The target is the Stage 0 sporulation protein A homolog from Ammonifex, or possibly one domain of it. The binding site spans a helix near the N-terminus and a loop near the C-terminus, and the binder is a nanobody (VHH). All structures and outcomes here are computed, so they represent predictions of binding rather than measurements.

Target sequence: MSYVLVIDDEPLVRLVVREALSASGWRVAEAAGGEEAWELISQERPDLVLLDLRCSGGEELLARLRGKVPVVVMTGDEEAAQGLGVEVLLKPFDLDKLRKLVRSKLSGI

Starting nanobody: QVQLVESGGGLVQAGGSLRLSCAASGFTISGKIVAWYRQAPGKEREWVAAITPSGGDTKYADSVKGRFTISRDNAKNTVYLQMNSLKPEDTAVYYCYVYRSKTYWGQGTQVTVSA

Backbone model:
């Protein structure tokens, strides 16, 4: 079973992601910031990370994960994410868009 | 046709109150997460408040906690945002959003809070 970790300090975003992805049969864990996320990743490596860089420690976590775990950055500011070299999911998002993106990332190896 | 229509915005002095409405048509809001977002000029759209699918729980961004109240009236297919103790930094266009398989943004409603 694929394992997705969502990292966002906004409880709404974590709720929406869990609701949408659990209905698709994927296991979902949550973290509010980079320190909590790293503890979870160290215990079990996720197949995909959904990360809001504005959470505490988010930029450091992205740097540590790049090239090792697929990461999608969640943001409300499309331009702030340009040049990151990772896929971006604009907030707020349709549940179908979220599911399709996650399925694509999990299927793409 | 799916539509979200926000209303109730306006000009108000700091410390004042406004009540925004979001009427949905073409689908029912019952059982869905509904949220308010806002966008100030030159800034990203940001989350403000949400009401859970059960209708019993509400969540707020820290910047508005204690001042704003989200509620829903499923019989009218409408969500509300009561905004009290308004501050100039609350000035923005306010949008509602329903988390469903597909949706789109409405026009929004302008809230302007003068010092």
């Amino acid at each position: 079973m694929s394992y997705v970790l969502v990292i966002d300090d906004e409880p709404l975003v974590r709720l929406v992601v869990r609701e949408a992805l659990s209905a698709s049969g994927w296991r979902v864990a949550e973290a509010a910031g980079g320190e909590e996320a790293w503890e979870l990743i160290s215990q079990e490596r996720p197949d995909l990370v959904l990360l809001d860089l504005r959470c505490s420690g988010g930029e450091e976590l992205l740097a540590r994960l790049r090239g090792k775990v697929p990461v999608v950055v969640m943001t409300g500011d499309e331009e702030a994410a340009q040049g990151l070299g990772v896929e971006v999911l604009l907030k707020p998002f349709d549940l179908d868009k979220l599911r399709k993106l996650v399925r694509s990332k999990l299927s793409g190896i | 046709q799916v539509q979200l229509v926000e209303s109730g915005g306006g000009l108000v002095q700091a410390g004042g109150s406004l009540r925004l409405s979001c009427a949905a048509s073409g689908f029912t809001i019952s059982g869905k997460i509904v949220a308010w977002y806002r966008q100030a000029p030159g800034k990203e759209r940001e989350w403000v408040a949400a009401i859970t699918p059960s209708g019993g729980d509400t969540k707020y961004a820290d910047s508005v906690k204690g001042r704003f109240t989200i509620s829903r009236d499923n019989a009218k297919n409408t969500v509300y945002l009561q905004m009290n103790s308004l501050k100039p930094e609350d000035t923005a266009v306010y949008y509602c959003y329903v988390y469903r398989s597909k949706t789109y943004w409405g026009q929004g409603t302008q809230v302007t809070v003068s010092a």

Numbering runs sequentially along each chain rather than following an antibody scheme. The target's helix presents Pro11, Leu12, Leu15, Val16 and Glu19, and its loop runs from Lys91 to Asp94. In the starting design, the binder's Ile33, Trp47, Ala50 and Lys59 lie against the helix, Tyr99 spans helix and loop, and the CDR3 backbone hydrogen-bonds to the target's Asp94, Leu95 and Asp96. Each variant carries one binder mutation and is compared with the baseline, the best design up to that point.

The first variant changes Lys102 to Arg in CDR3, where the lysine only grazes the target's Asp94. It ranks about the same as the baseline and is not retained. Arginine stays just as peripheral, so exchanging one positive charge for another probably matters little here.

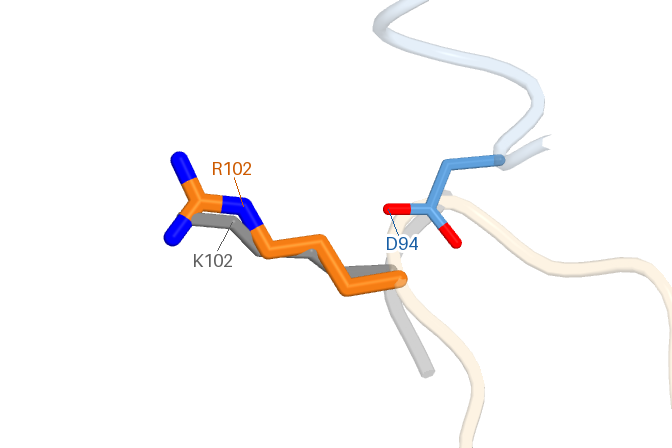
Lys102 to Arg beside the target's Asp94, with the old side chain in gray, the new one in orange and target residues in blue. In every panel, a dashed line is a polar contact in that particular model; a bond that most other predictions lack is treated as absent in the text.

Lys32 to Val alters a CDR1 residue with no stable target contact. Predicted affinity is essentially unchanged, and the baseline stands. Valine makes no stable contact either, which suggests that the interface depends little on this side chain.

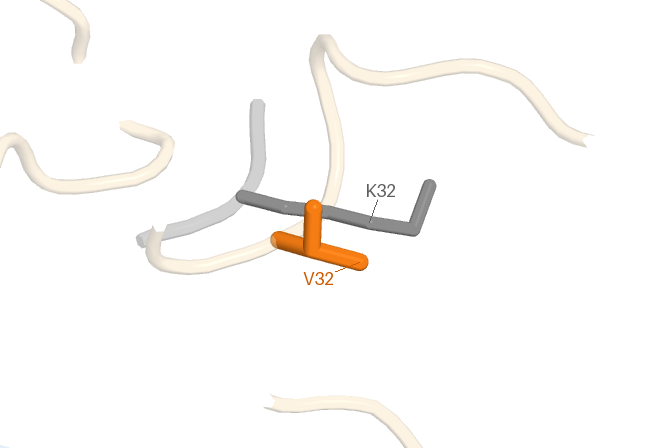
Lys32 to Val, with no target residue near enough to draw.

Arg100 to Gly removes a CDR3 side chain from a residue whose backbone hydrogen-bonds to that of the target's Leu95. This variant outperforms the baseline by a wide margin in silico and replaces it. The pose shifts, leaving glycine in light contact with the target's Pro92, Phe93 and Asp94. The binder's Thr52 and Pro53 now reach Glu19, and its Tyr97 moves from Pro92 to Leu12. Glycine's small size and backbone freedom plausibly let the nanobody settle more closely onto the helix.

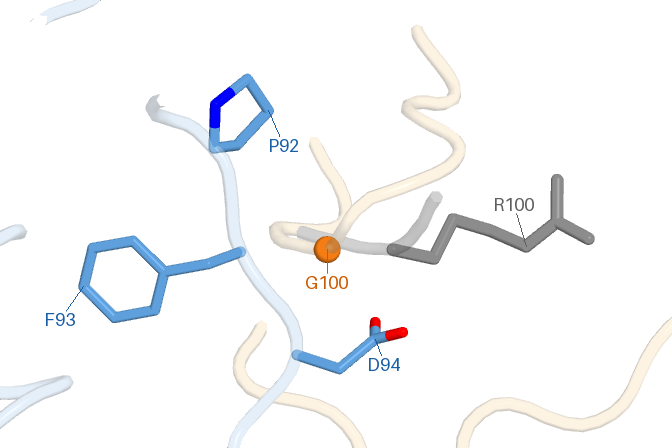
Arg100 to Gly near the target's Pro92, Phe93 and Asp94, with the old binder superposed on the new pose.

In CDR2, Lys59 to Val shortens a residue that rests against the target's Pro11 and Leu15. The variant ranks worse and is set aside. Valine touches Pro11 and Leu12 in a shifted pose, while the binder's Ala35 and Tyr97 lose Leu12 and its Pro53 loses Glu19. The position may need a longer side chain to reach Leu15, a positive charge, or both.

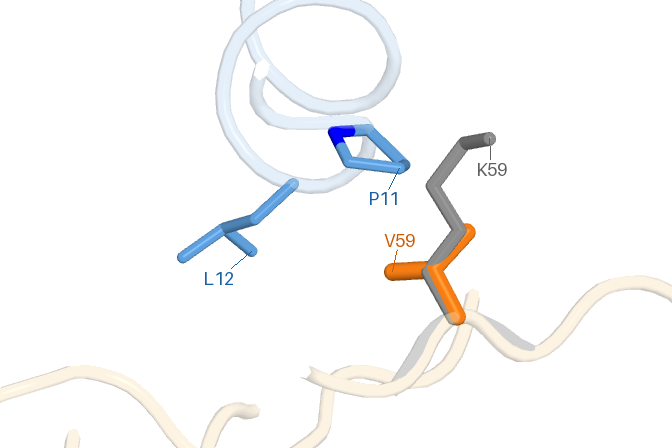
Lys59 to Val with the target's Pro11 and Leu12, the old binder overlaid on the new pose.

Gly31 to Ser adds a small polar side chain in CDR1, where glycine lightly brushes the target's Leu95. Predicted affinity is much lower. Serine finds no stable contact, and the pose moves, separating the binder's Pro53 from Glu19 and Tyr97 from Leu12 and breaking the backbone hydrogen bond from its Ser101 to Asp94. An indirect effect on CDR1 shape is possible, but the contacts do not establish a cause.

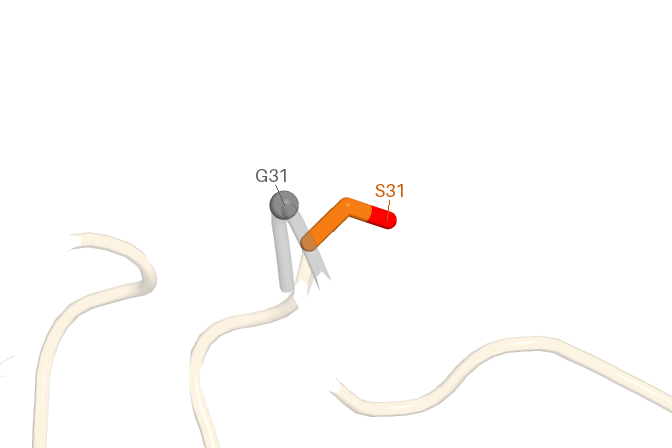
Gly31 to Ser, with the old binder overlaid on the new pose and no target residue within drawing range.

Gly100 to Met places a long, flexible side chain where glycine skims the target's Pro92, Phe93 and Asp94. It underperforms in silico, so glycine stays. Methionine touches Pro92 and Phe93 only lightly, while the binder's Ser101 loses its hydrogen bonds to Asp94 and its Thr103 leaves Pro92. The added bulk seems to displace neighboring CDR3 residues without compensating contacts.

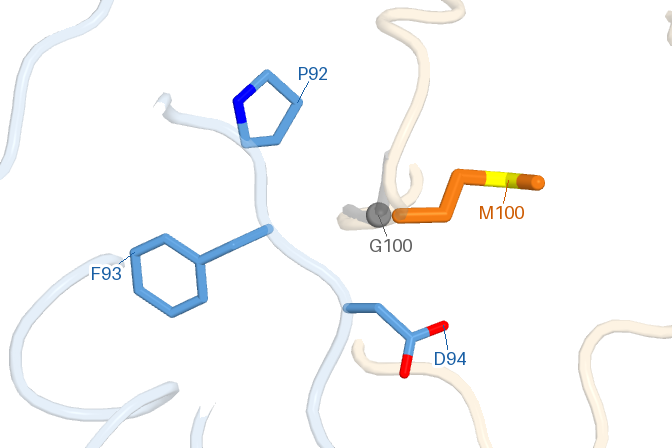
Gly100 to Met alongside the target's Pro92, Phe93 and Asp94.

Ile33 to Leu moves the branch point of a CDR1 side chain that packs against the target's Val16 and Glu19. The result ranks below the baseline. The nanobody takes a different pose, in which leucine retains Val16 but not Glu19. Because the two residues are equal in size, shape is the likely cause.

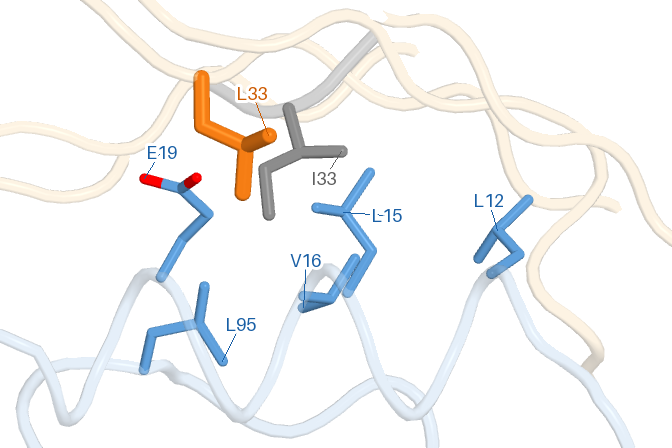
Ile33 to Leu among the target's Leu12, Leu15, Val16, Glu19 and Leu95.

Gly31 to Pro constrains the CDR1 backbone at its marginal contact with the target's Leu95. The ranking is about level, and the baseline is kept. Proline preserves that light contact. Glycine's flexibility therefore appears dispensable, and why serine fares so much worse remains unexplained.

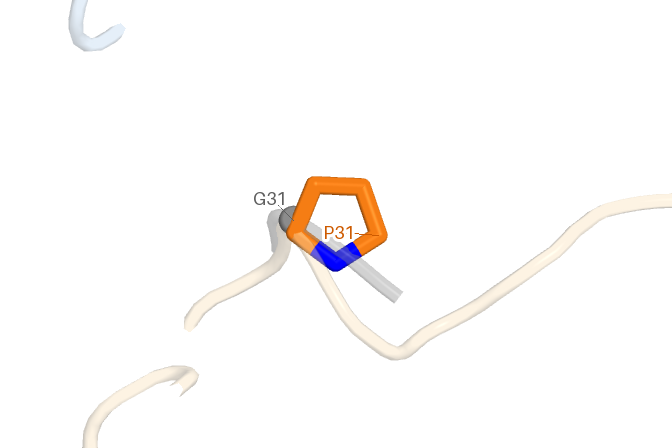
Gly31 to Pro, with no target residue close enough to show.

Thr52 to Asn changes a CDR2 residue seated against the target's Leu15 and Glu19. This variant ranks far worse. Asparagine makes only slight contact with either, and the pose shifts. The binder's Asp57 gains a salt bridge with Arg18, but its Tyr97 loses Leu12, Tyr99 loses Pro92, and Ser101 loses its backbone bond to Asp94. Threonine's compact, methyl-bearing branch probably suits this partly nonpolar surface better than an amide does.

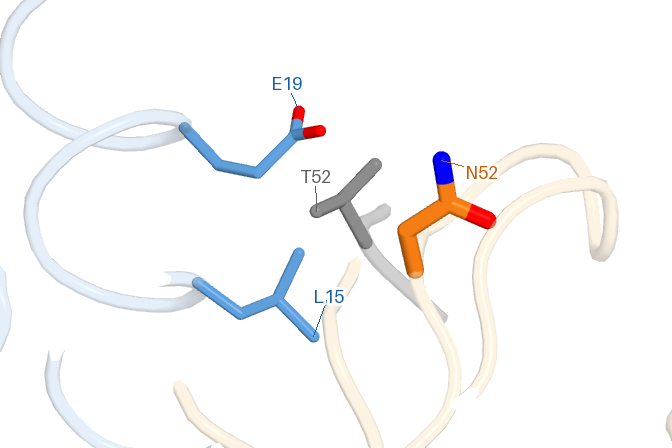
Thr52 to Asn next to the target's Leu15 and Glu19.

Ala35 to Phe introduces an aromatic ring at the end of CDR1, where alanine contacts the target's Leu12. The variant underperforms heavily in silico. No reliable pose emerges, so new contacts cannot be assigned, but the ring probably needs space that Leu12 occupies.

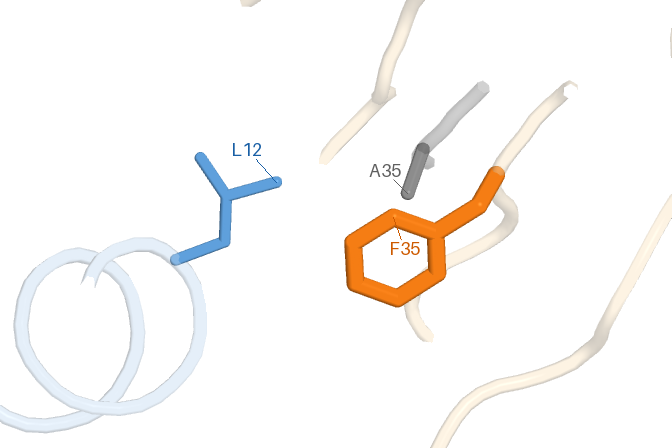
Ala35 to Phe at the target's Leu12.

Gly100 to Val puts a short, branched side chain beside the target's Pro92, Phe93 and Asp94, which glycine just reaches. Predicted affinity falls sharply, and the binder's placement becomes uncertain. With arginine, methionine and valine all ranking below glycine, this turn appears to favor having no side chain.

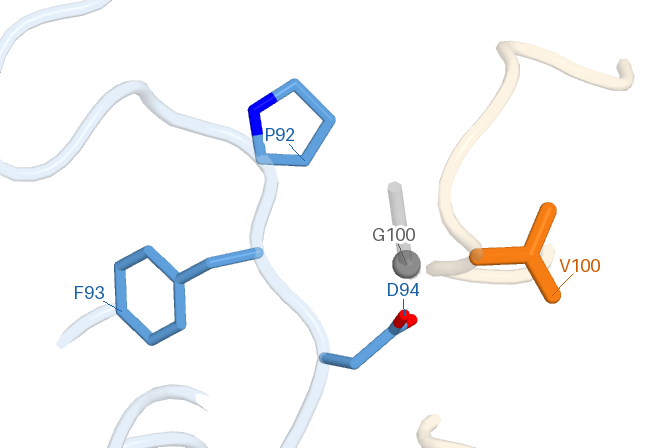
Gly100 to Val, superposed on the earlier pose with the target's Pro92, Phe93 and Asp94.

Ala35 to Glu brings a negative charge to alanine's contact with the target's Leu12. It ranks far below the baseline and yields no dependable pose. Glutamate is larger than alanine, and burying its carboxylate against a leucine would probably add a further cost.

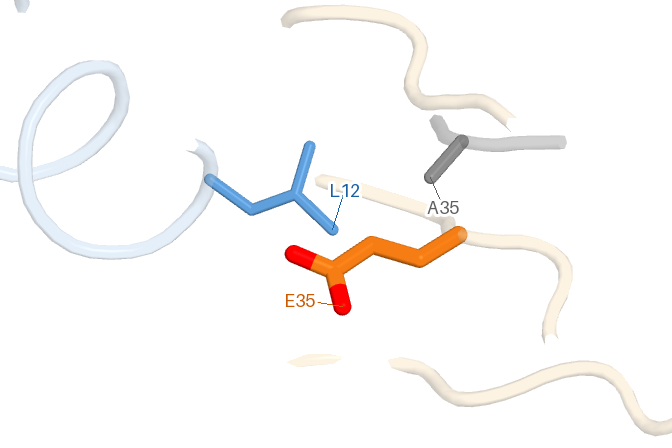
Ala35 to Glu beside the target's Leu12.

Tyr99 to Phe removes the hydroxyl from a CDR3 ring that lies against the target's Leu12, Val16 and Pro92. Predicted affinity is much lower, with no well-defined pose. The hydroxyl may support a polar interaction or the shape of CDR3, although tyrosine's packing contacts alone do not explain the loss.

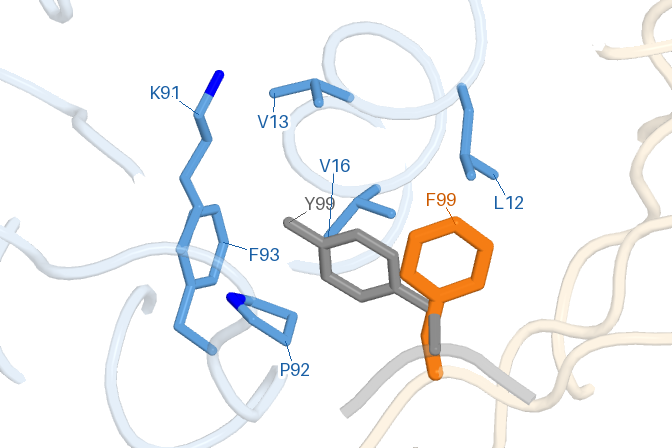
Tyr99 to Phe, overlaid on the earlier pose with the target's Leu12, Val13, Val16, Lys91, Pro92 and Phe93.

Ala35 to Arg places a long, positive side chain where alanine meets the target's Leu12. The variant ranks far worse and cannot be positioned with confidence. Aromatic, acidic and basic replacements all fare poorly here, pointing to size as the shared problem.

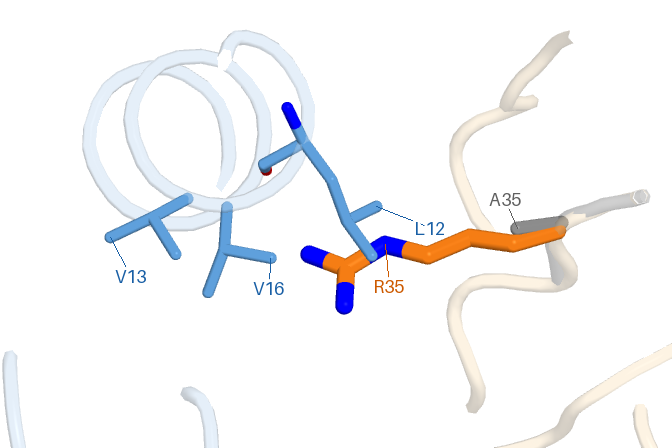
Ala35 to Arg, overlaid on the earlier pose with the target's Leu12, Val13 and Val16.

Ser54 to Glu adds a charge at a CDR2 position with no lasting target contact. It underperforms markedly in silico. Glutamate also lacks a stable partner, yet the pose shifts: the binder's Thr52 and Pro53 leave Glu19, its Lys59 leaves Leu15, and its Tyr97 regains Pro92. Longer-range repulsion from the target's Glu19 is one possibility, though no direct contact demonstrates it.

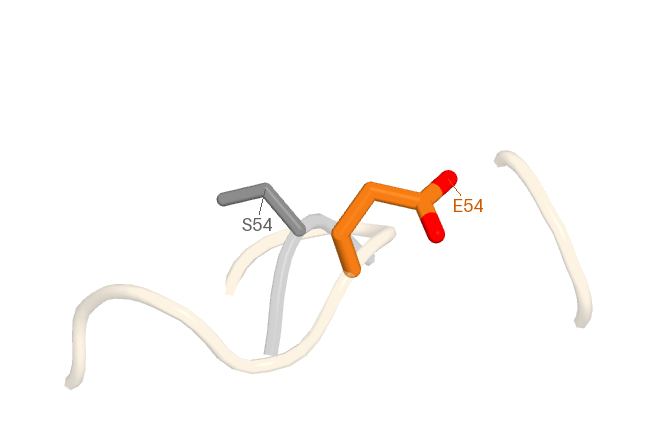
Ser54 to Glu, with the old binder superposed on the new pose and no target residue near enough to draw.

Ile33 to Val trims one carbon from the side chain touching the target's Val16 and Glu19. The variant ranks better and becomes the baseline, with Gly100 retained. Valine keeps Val16 but not Glu19, and the binder's Thr103 leaves Pro92, so added contact does not explain the gain. Taken with leucine's result, this suggests a preference for a compact side chain branched at the beta carbon.

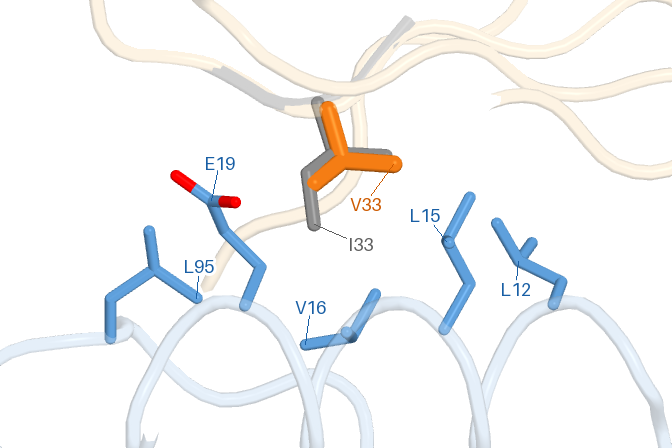
Ile33 to Val among the target's Leu12, Leu15, Val16, Glu19 and Leu95.

Ser101 to Asn enlarges a CDR3 residue that hydrogen-bonds to the target's Asp94 through both backbone and side chain. Predicted affinity is far lower, and serine is kept. Asparagine only brushes Asp94, although the binder's Val33 picks up Glu19. The longer amide probably cannot reproduce serine's close hydrogen-bond geometry.

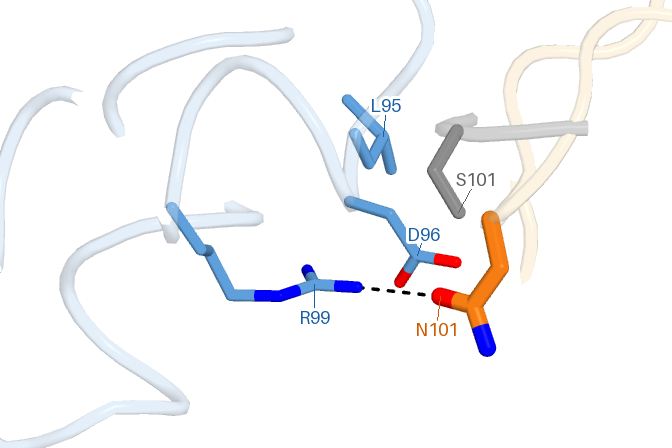
Ser101 to Asn with the target's Leu95, Asp96 and Arg99, the old binder overlaid on the new pose.

Lys59 to Arg changes a residue that, in the current baseline, contacts the target's Pro11 and Leu15 and forms a salt bridge with Glu30. It outperforms the baseline in silico and is carried forward. Arginine gives up Pro11 but keeps Leu15 and the salt bridge, and the binder's Val33 gains Glu19. Its broad guanidinium group may pair better with Glu30, despite lying near the target's like-charged Arg14 and Arg18. Valine's poorer result is consistent with a need for reach and charge.

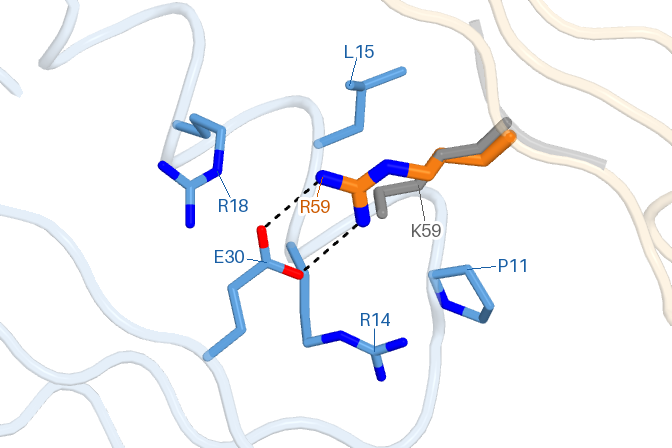
Lys59 to Arg with the target's Pro11, Arg14, Leu15, Arg18 and Glu30.

The best design overall combines Arg100 to Gly, Ile33 to Val and Lys59 to Arg. It ranks far better than the starting nanobody, and its interface is predicted with confidence.

Final nanobody: QVQLVESGGGLVQAGGSLRLSCAASGFTISGKVVAWYRQAPGKEREWVAAITPSGGDTRYADSVKGRFTISRDNAKNTVYLQMNSLKPEDTAVYYCYVYGSKTYWGQGTQVTVSA

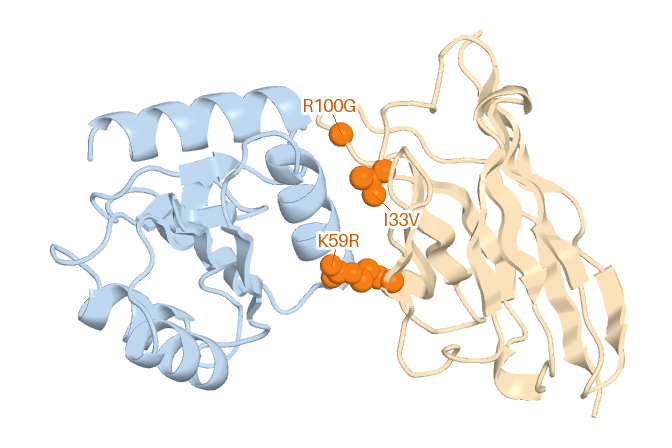
The final complex, with the target in pale blue, the binder in pale orange and side chains that differ from the start as orange spheres.

For this target, the predictions favor close nonpolar packing along the helix, flanked by polar anchors. The target's Leu12 is central, enclosed by the binder's Ala35, Tyr37, Trp47, Tyr97 and Tyr99. Position 35 is best kept small, and position 99, which also reaches Val16 and the loop, favors tyrosine over phenylalanine. Compact, beta-branched residues suit the rest of the helix, with Val33 against Val16 and Glu19 and Thr52 against Leu15 and Glu19. A long, positive side chain at position 59, preferably arginine, covers Leu15 and pairs with Glu30. At the target's loop, the preferred arrangement is glycine at binder position 100 followed by a serine that hydrogen-bonds to Asp94.

The predictions disfavor bulky or charged residues at position 35, side chains at 100, leucine at 33, valine at 59, and asparagine at 52 or 101. Binder positions 32 and 102 tolerate the mutations tested, but little direct contact is no guarantee of tolerance, since serine at 31 and glutamate at 54 both sharply lower predicted affinity.